The binder covers a surface made mostly of loops, edged by short helical stretches, on an isochorismatase-like domain-containing protein from Eubacteriales. The structures and binding effects described here come from prediction, so they are presumably sensible guesses, but none has been measured.

Target sequence: MSTQKSALVVVDYQKDFVDGALGFPGAELLDDKIAARIDREQGEVIFTFDTHGGDYMTRAEGKLLPVPHCMKGSSGWAFYGKTAEKKPDKFFEKPTFGSLELANYLREQKFDRVELCGLVSHICVISNAALAKAALPEAEIVVDARLTDGYDKKLHEAALDILENLHITVTNREKTTNA

Starting antibody Fv: VH: EVQLVESGGGLIQPGGSLRLSCVVSGFTISMSLMSWIRQAPGKGLEWVSVITINLYKKYADSVKGRFTISRDSSQNTLYLQMNSLRAEDTAVYYCARDMGALDAWGQGTLVTVSS VL: DIQMTQSPSPLSASVGDRVTITCQASQDIIYELNWYQQKPGKAPKLLIHDAKNLEAGVPSRFSGSGSGTDFTFTISSLQPEDIATYYCQQYNTLRETFGGGTKVEIK

Folding the sequences together gives this model.
Amino acid sequence: MSTQKSALVVVDYQKDFVDGALGFPGAELLDDKIAARIDREQGEVIFTFDTHGGDYMTRAEGKLLPVPHCMKGSSGWAFYGKTAEKKPDKFFEKPTFGSLELANYLREQKFDRVELCGLVSHICVISNAALAKAALPEAEIVVDARLTDGYDKKLHEAALDILENLHITVTNREKTTNA
Amino acid sequence: EVQLVESGGGLIQPGGSLRLSCVVSGFTISMSLMSWIRQAPGKGLEWVSVITINLYKKYADSVKGRFTISRDSSQNTLYLQMNSLRAEDTAVYYCARDMGALDAWGQGTLVTVSS
Amino acid sequence: DIQMTQSPSPLSASVGDRVTITCQASQDIIYELNWYQQKPGKAPKLLIHDAKNLEAGVPSRFSGSGSGTDFTFTISSLQPEDIATYYCQQYNTLRETFGGGTKVEIK
């Protein structure tokens, strides 16, 4: 669609979610795929950064998840791998799972299509996908199942189910059995 | 109050196996990164292994393939399974809570690998 | 792996002296370096995290500075109870390597 206004949102593909404090096996395998997807994007590329400060342990999230991570300026805050070498058109720092600033930007720009990828499928990706849908109820919101993952594979599959129920398009989803 | 207590050390012959335990209290082990650090007699500290809350595991090259880190959340216990032990594995083994910094340590358990 | 080079390896000083220990990383670790004290027969104790931040209850005579590859640990006025071995440690990676240690003795 040559006139479609599109954005690719790369959610929290930061070292701490890949091979750092909150890393999980297989998260690193997304790097080449996300980097290649960024190279093919004709529209805007937007990054989100989970971002905390020295008071993390006293904040609500820090009380429930007492693992310091994505501290502004730390190595764990930086994006991982080849994806880190890409230059976004816009980025947003967020102190929690979803970004209201991202959602407001998407609404103001009036994108026709928003694709989300990155980590974690059942936490920050689904949170921002839902916000994108709320910001742009008439836009196509897309998640490519090959470009996201989670440390809990049951929650990952449940997140993909919930995305489809929210009328978010999930592409490249593989099913090996008839449900 | 945070406490870590190692156990399971002892004297073992080369090629033998030992399982170290680290019982923690004052925090939930499944919500923390945990590390094993060792110190050979008269030598410095050597990082051995780490486990993240999402079960990502790393090992020093000197122990990879022989040692396995694990945890049991219901018992609030960290483990180090040590197989194919060698004389150079002789050390005091510490468990530690990892917050980016190792802010709480056990008192260590001695493993001696000798004929 | 990131190599951590500590100096001096042994150090002798008098009570009241200013003691300086350096730690050099083989690559940029920004501020992601910690300092530990280990007294004979005891477990290590964290003194300083993130290059310069003192842990609660650590005397103010201890301090840390530096960033990038070069880090300094200082005891402003050495006390008899400071006889220990001091270690730096990077956490820039999950493979959290230690320096070789600096044994501080009273002459």
């Amino acid at each position: 669609m040559s006139t479609q206004k599109s954005a690719l949102v790369v959610v929290d593909y930061q070292k701490d979610f890949v091979d750092g404090a909150l890393g999980f096996p297989g998260a690193e395998l997304l790097d080449d795929k996300i980097a290649a997807r960024i190279d093919r994007e004709q529209g805007e590329v937007i990054f989100t950064f989970d971002t905390h400060g020295g008071d993390y342990m006293t904040r609500a999230e820090g009380k429930l998840l007492p693992v310091p991570h994505c501290m502004k300026g730390s190595s764990g805050w930086a994006f991982y791998g080849k994806t880190a070498e890409k230059k976004p058109d816009k980025f947003f720092e967020k102190p929690t799972f979803g970004s209201l600033e991202l959602a407001n930007y998407l609404r103001e720009q009036k994108f026709d299509r928003v694709e989300l990828c990155g980590l974690v499928s059942h936490i920050c990706v689904i949170s921002n996908a839902a916000l994108a849908k709320a910001a742009l109820p008439e836009a196509e919101i897309v998640v490519d199942a090959r470009l996201t993952d989670g440390y809990d594979k049951k929650l990952h599959e449940a997140a993909l189910d919930i995305l489809e129920n929210l009328h978010i398009t999930v592409t490249n989803r593989e099913k090996t059995t008839n449900a | 109050e945070v406490q870590l207590v190692e156990s399971g050390g002892g004297l073992i012959q080369p090629g033998g196996s030992l399982r170290l335990s680290c019982v923690v209290s004052g925090f939930t082990i499944s919500m923390s990164l945990m590390s094993w650090i060792r110190q050979a007699p008269g030598k410095g500290l050597e990082w051995v292994s780490v486990i993240t809350i999402n079960l990502y595991k790393k090992y020093a090259d000197s122990v990879k393939g022989r040692f396995t880190i694990s945890r049991d959340s219901s018992q609030n216990t960290l483990y180090l399974q040590m197989n194919s032990l060698r004389a150079e594995d002789t050390a005091v083994y510490y468990c530690a809570r990892d917050m980016g910094a190792l802010d709480a340590w056990g008192q260590g358990t001695l493993v001696t690998v000798s004929s | 792996d990131i190599q951590m080079t500590q100096s001096p390896s042994p150090l002798s000083a008098s009570v009241g002296d200013r003691v300086t220990i350096t730690c050099q990383a083989s690559q940029d670790i920004i501020y992601e370096l910690n300092w530990y004290q280990q007294k004979p027969g005891k477990a290590p104790k964290l003194l300083i995290h993130d290059a310069k931040n003192l842990e609660a209850g650590v005397p103010s005579r201890f301090s840390g500075s530096g960033s990038g590859t070069d880090f300094t640990f200082t005891i402003s006025s050495l006390q008899p109870e400071d006889i220990a071995t001091y270690y730096c440690q990077q956490y820039n990676t999950l493979r959290e390597t230690f320096g070789g240690g600096t044994k501080v003795e009273i002459k």

Binder residues are marked HC (heavy chain) or LC (light chain) and numbered sequentially along each; unmarked residues are the target's. Initially, CDR-H2 lies along the Leu22–Pro25 loop, CDR-H1 reaches Ala21, Leu65 and Pro66, and CDR-H3 meets Met57. The light chain covers Asp19, Gly20, Ser74 and Ser75. Each mutant is built on and compared with the incumbent, the best design so far.

True or false: HC L55V strengthens predicted binding? False; it is essentially unchanged, and the incumbent stays. Leucine and valine alike only graze Pro25, so shortening this CDR-H2 side chain probably leaves little to gain or lose.

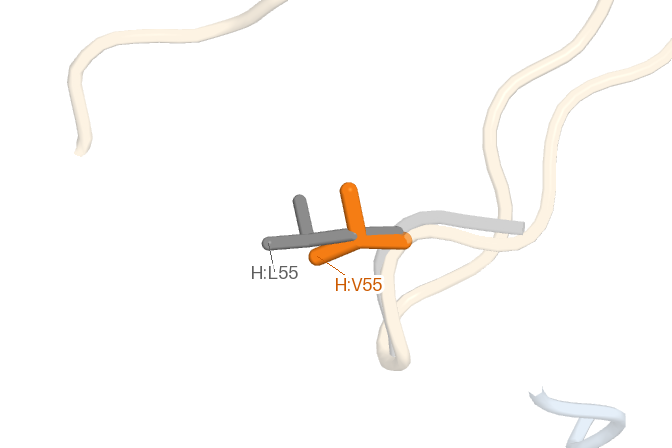
HC L55V, with no target residue near enough to draw; close-ups show old side chains in gray, new ones in orange and target residues in blue. These views use one predicted model apiece and draw its polar contacts as dashes; the description keeps to bonds found in a majority of the models.

Weaker or stronger in prediction: the binder with HC I53P? Stronger, and this mutant becomes the incumbent. Isoleucine rests against Leu22 and Val67, whereas proline keeps only Leu22, so the contacts do not explain the gain. Proline restricts the backbone and may hold CDR-H2 in a suitable shape.

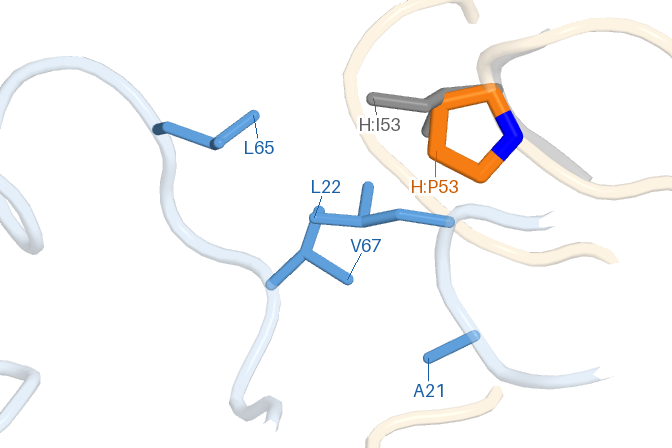
HC I53P beside Ala21, Leu22, Leu65 and Val67.

Were the binder to carry HC T52G, how would it fare? Likely worse than the incumbent. In CDR-H2, threonine lies against Ala21 and hydrogen-bonds to the Gly23 backbone. Glycine loses the bond and only brushes Ala21, suggesting that this position needs a side chain to grip the loop.

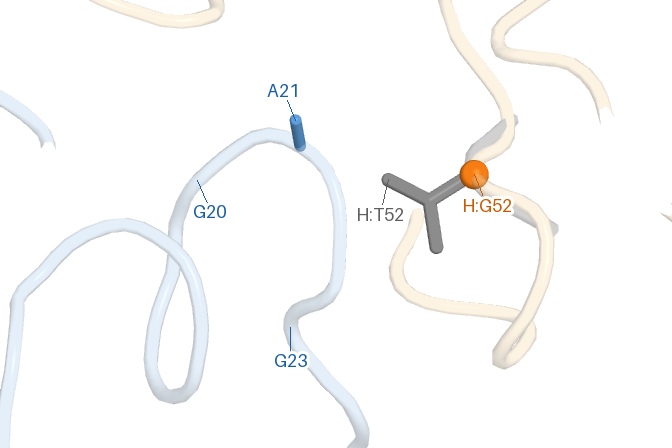
HC T52G with Gly20, Ala21 and Gly23.

True or false: LC E32D improves the modelled binding? False; it becomes far weaker. The CDR-L1 glutamate hydrogen-bonds to both the backbone and side chain of Ser75, while the mutant cannot be placed reliably on the target. Aspartate keeps the charge but is one carbon shorter, so reach probably matters.

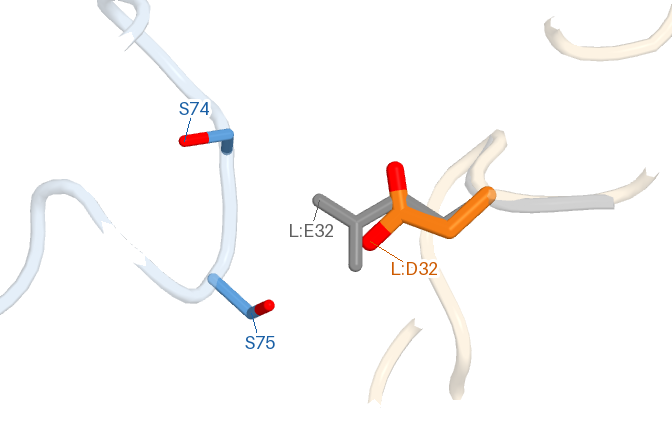
LC E32D overlaid on the incumbent's pose, near Ser74 and Ser75.

Is binding expected to be weaker or stronger with HC Y56L and HC G100N? Stronger, and both mutations join the incumbent. Leucine covers the same Asp19, Gly23, Phe24 and Pro25 as tyrosine, perhaps fitting more comfortably without the ring. In CDR-H3, asparagine lightly touches Pro68, where glycine has no lasting contact. Either mutation could supply the gain.

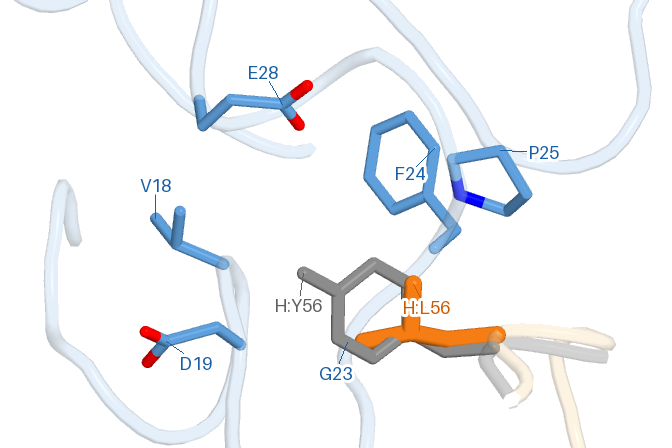
HC Y56L among Asp19, Gly23, Phe24 and Pro25.

How would a mutant with LC I30V and LC L94P compare? Likely worse than the incumbent. In CDR-L1, valine gives up isoleucine's contact with Ser74 and merely skims Gly73. In CDR-L3, proline retains leucine's contact with Asp19 but loses Gly20. Both mutations thin the light chain's packing, and either may be responsible.

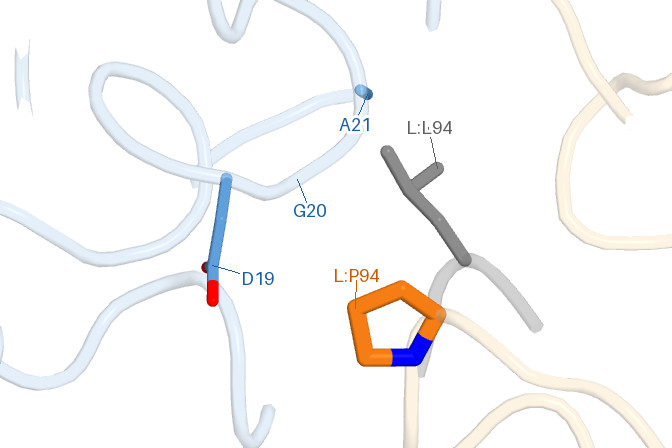
LC L94P next to Asp19, Gly20 and Ala21.

True or false: HC N54S with HC L56E tightens predicted binding? False; it is much weaker, and no dependable binding pose emerges. The original asparagine bonds to the Leu22 backbone and leans on Tyr151, which serine may be too short to do. Glutamate would bring negative charge near Asp19 and the nonpolar Phe24 and Pro25. Both explanations are plausible.

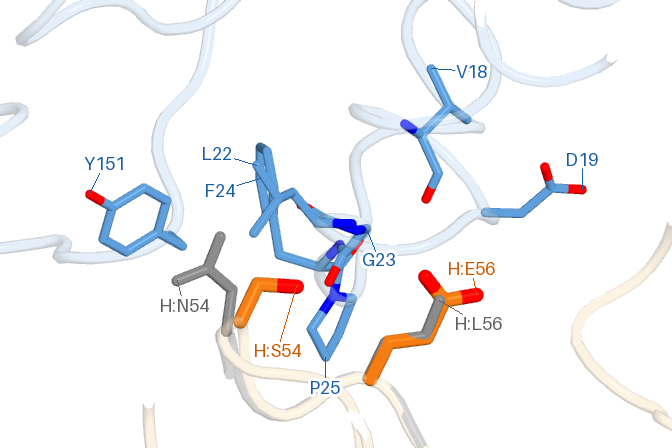
HC N54S and HC L56E overlaid on the incumbent's pose, with Asp19, Leu22, Phe24, Pro25 and Tyr151.

Weaker or stronger, as modelled: the binder with HC L33R and HC P53V? Weaker. Arginine in CDR-H1 still meets Ala21, and valine still meets Leu22, so the contacts offer no explanation. A charge beside nonpolar Ala21 could be costly, as could losing proline's rigidity.

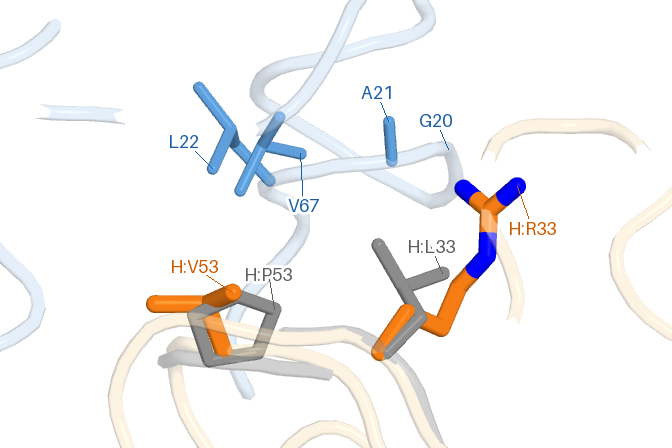
HC L33R and HC P53V near Ala21, Leu22 and Val67.

Were the binder to carry HC L56V and LC T93A, how would it do? Likely worse than the incumbent. Valine keeps only Phe24 of leucine's partners, and alanine in CDR-L3 drops threonine's faint contact with Lys15. HC Thr52 also loses its bond to Gly23, and LC Leu94 its contact with Asp19. The smaller side chains may let the interface shift.

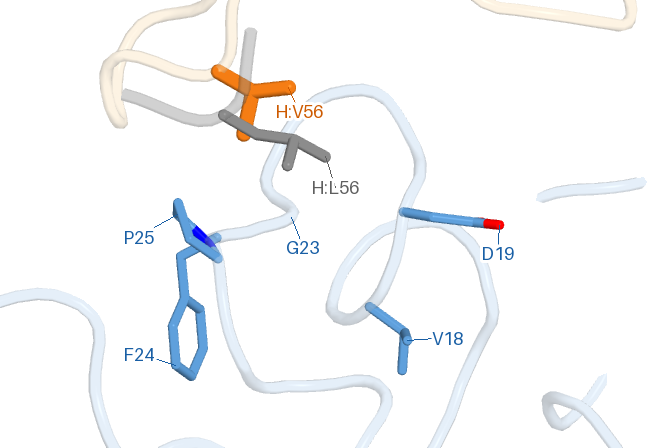
HC L56V with Asp19, Gly23, Phe24 and Pro25.

True or false: HC L56Y with LC E32R strengthens computed binding? False; it falls sharply, and the binder's placement becomes uncertain. Tyrosine is compatible with the starting interface, so suspicion falls more on arginine, which reverses the charge of the glutamate bonded to Ser75. The pair cannot establish that.

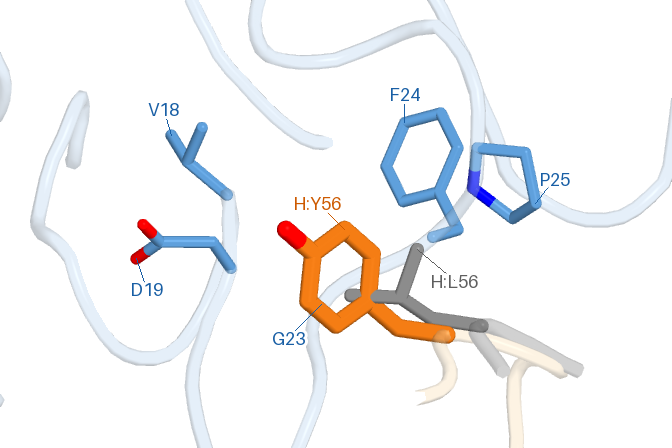
HC L56Y facing Asp19, Gly23, Phe24 and Pro25.

Do HC N54Y and HC L55G make predicted binding weaker or stronger? Neither, so the incumbent stands. Tyrosine keeps asparagine's contact with Tyr151 and trades the Leu22 hydrogen bond for packing against that residue. Glycine brushes Gly23 as well as Pro25. The added packing may offset the missing bond.

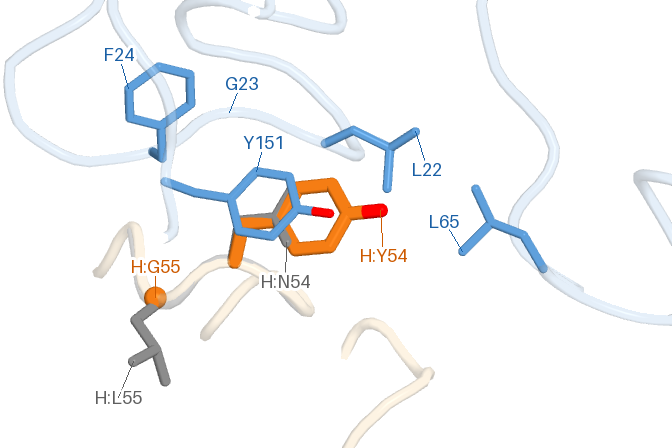
HC N54Y and HC L55G with Leu22, Gly23, Phe24 and Tyr151.

How would the binder fare with HC L56F and LC Y31T? Likely far worse than the incumbent. Phenylalanine keeps all of leucine's partners, while threonine in CDR-L1 loses tyrosine's packing against Ser74. That loss is the visible change, although a poorly fitting phenylalanine ring could also contribute.

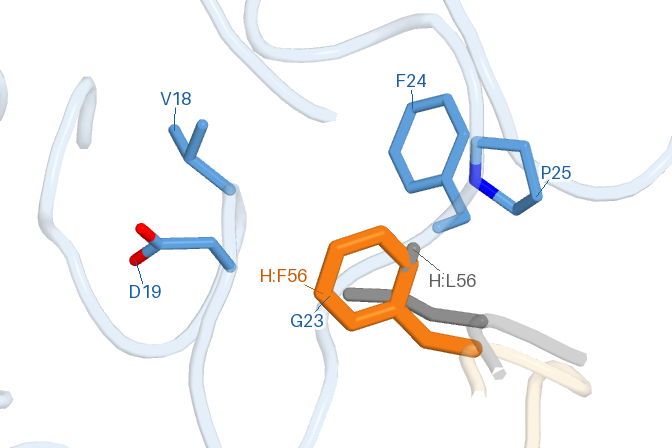
HC L56F alongside Asp19, Gly23, Phe24 and Pro25.

True or false: HC L56I with LC L94K improves expected binding? False; it gets weaker. Isoleucine touches the same residues as leucine, while lysine keeps Gly20 but loses Asp19 despite their opposite charges. HC Thr52 loses its Gly23 bond, and HC Pro53 leaves Leu22. That bond also vanishes in the mutant containing HC L56V, hinting that branching near the backbone unsettles CDR-H2.

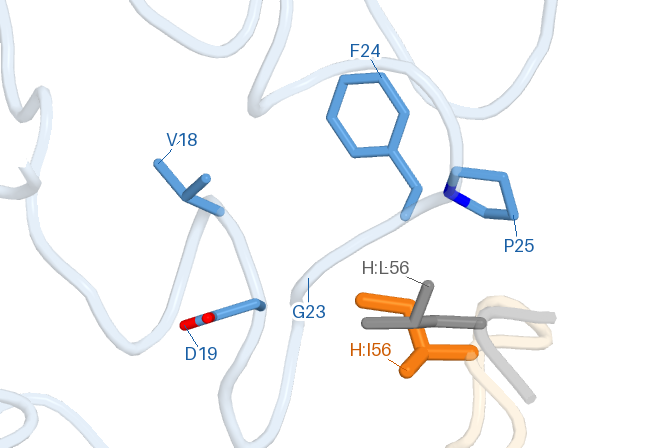
HC L56I set against Asp19, Gly23, Phe24 and Pro25.

Weaker or stronger in prediction: the binder with HC L33I? Neither, and leucine stays. Isoleucine preserves the Ala21 contact and adds Val67. Both side chains seem to suit this nonpolar spot, and the extra contact brings no evident advantage.

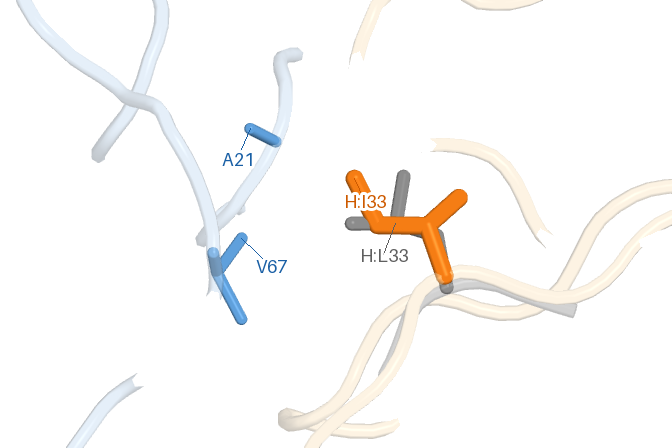
HC L33I with Ala21 and Val67.

Were the binder to carry HC L55E, how would it compare? Likely on par with the incumbent, which is retained. Glutamate, like leucine, only skims Pro25. The position probably faces mostly solvent, where a charge is easily accommodated.

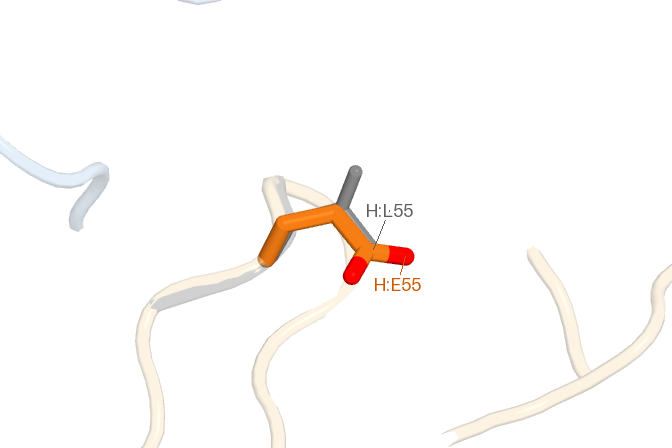
HC L55E, with no target residue close enough to show.

True or false: HC M31R with HC L55G strengthens modelled binding? False; it is about the same, and neither is kept. Arginine in CDR-H1 exchanges methionine's packing on Leu65 and Pro66 for a hydrogen bond to the Leu64 backbone, apparently an even trade. Glycine again just brushes Gly23 and Pro25.

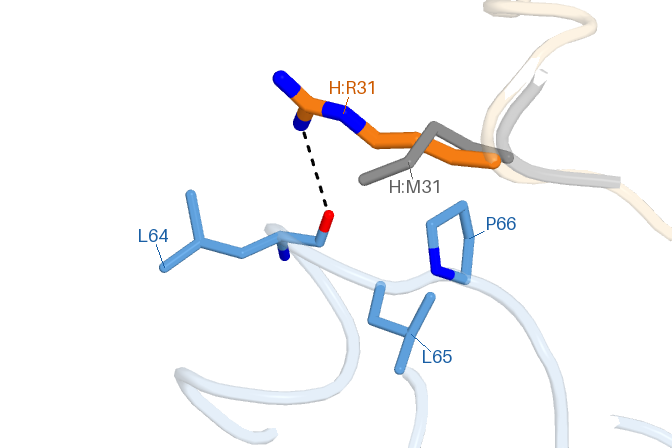
HC M31R near Leu64, Leu65 and Pro66.

Is predicted binding weaker or stronger with HC T52N and HC M99Q? Neither, so the incumbent remains. Asparagine keeps threonine's contacts and adds backbone bonds to Gly20 and Ala21. Glutamine retains Pro68, loses Met57 and bonds to the Pro66 backbone, while LC Leu94 slips off Asp19. The new bonds may only repay the lost packing and the cost of pulling polar groups from water.

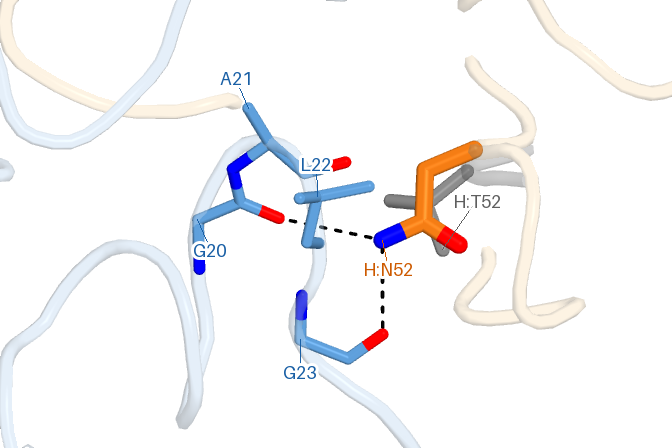
HC T52N with Gly20, Ala21, Leu22 and Gly23.

The best design overall carries HC I53P, HC Y56L and HC G100N. It is predicted to bind far better than the starting antibody, with a confidently modelled interface.

Final sequence: VH: EVQLVESGGGLIQPGGSLRLSCVVSGFTISMSLMSWIRQAPGKGLEWVSVITPNLLKKYADSVKGRFTISRDSSQNTLYLQMNSLRAEDTAVYYCARDMNALDAWGQGTLVTVSS VL: DIQMTQSPSPLSASVGDRVTITCQASQDIIYELNWYQQKPGKAPKLLIHDAKNLEAGVPSRFSGSGSGTDFTFTISSLQPEDIATYYCQQYNTLRETFGGGTKVEIK

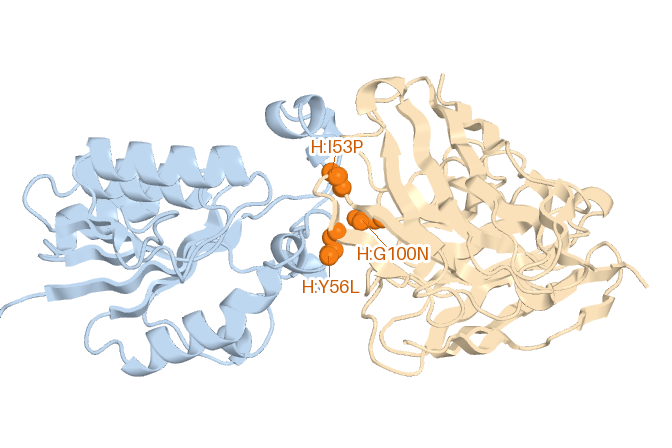
The final complex, with the target in pale blue, the binder in pale orange and side chains that differ from the start as orange spheres.

The predictions favor a close grip on the target's Asp19–Pro25 stretch. That means a hydrogen-bonding side chain at HC 52 for the Gly23 backbone, proline at HC 53 against Leu22, and a residue at HC 54 that reaches Leu22 and Tyr151. Leucine at HC 56 and asparagine at HC 100 are favored as a pair; every replacement of that leucine fares worse, though always alongside another mutation. Leucine or isoleucine at HC 33 suits Ala21. HC 55 is permissive, and HC 31 and HC 99 appear to accept either nonpolar packing or backbone hydrogen bonding.

On the light chain, the predictions favor glutamate at LC 32 for Ser75 and, with less direct evidence, LC Ile30 and LC Tyr31 against Ser74 and LC Leu94 over Asp19 and Gly20. They argue most clearly against shortening LC Glu32 or removing the side chain of HC Thr52, and more tentatively against charge at HC 33, HC 56 or LC 94. Extra contacts alone do not reliably improve predicted binding.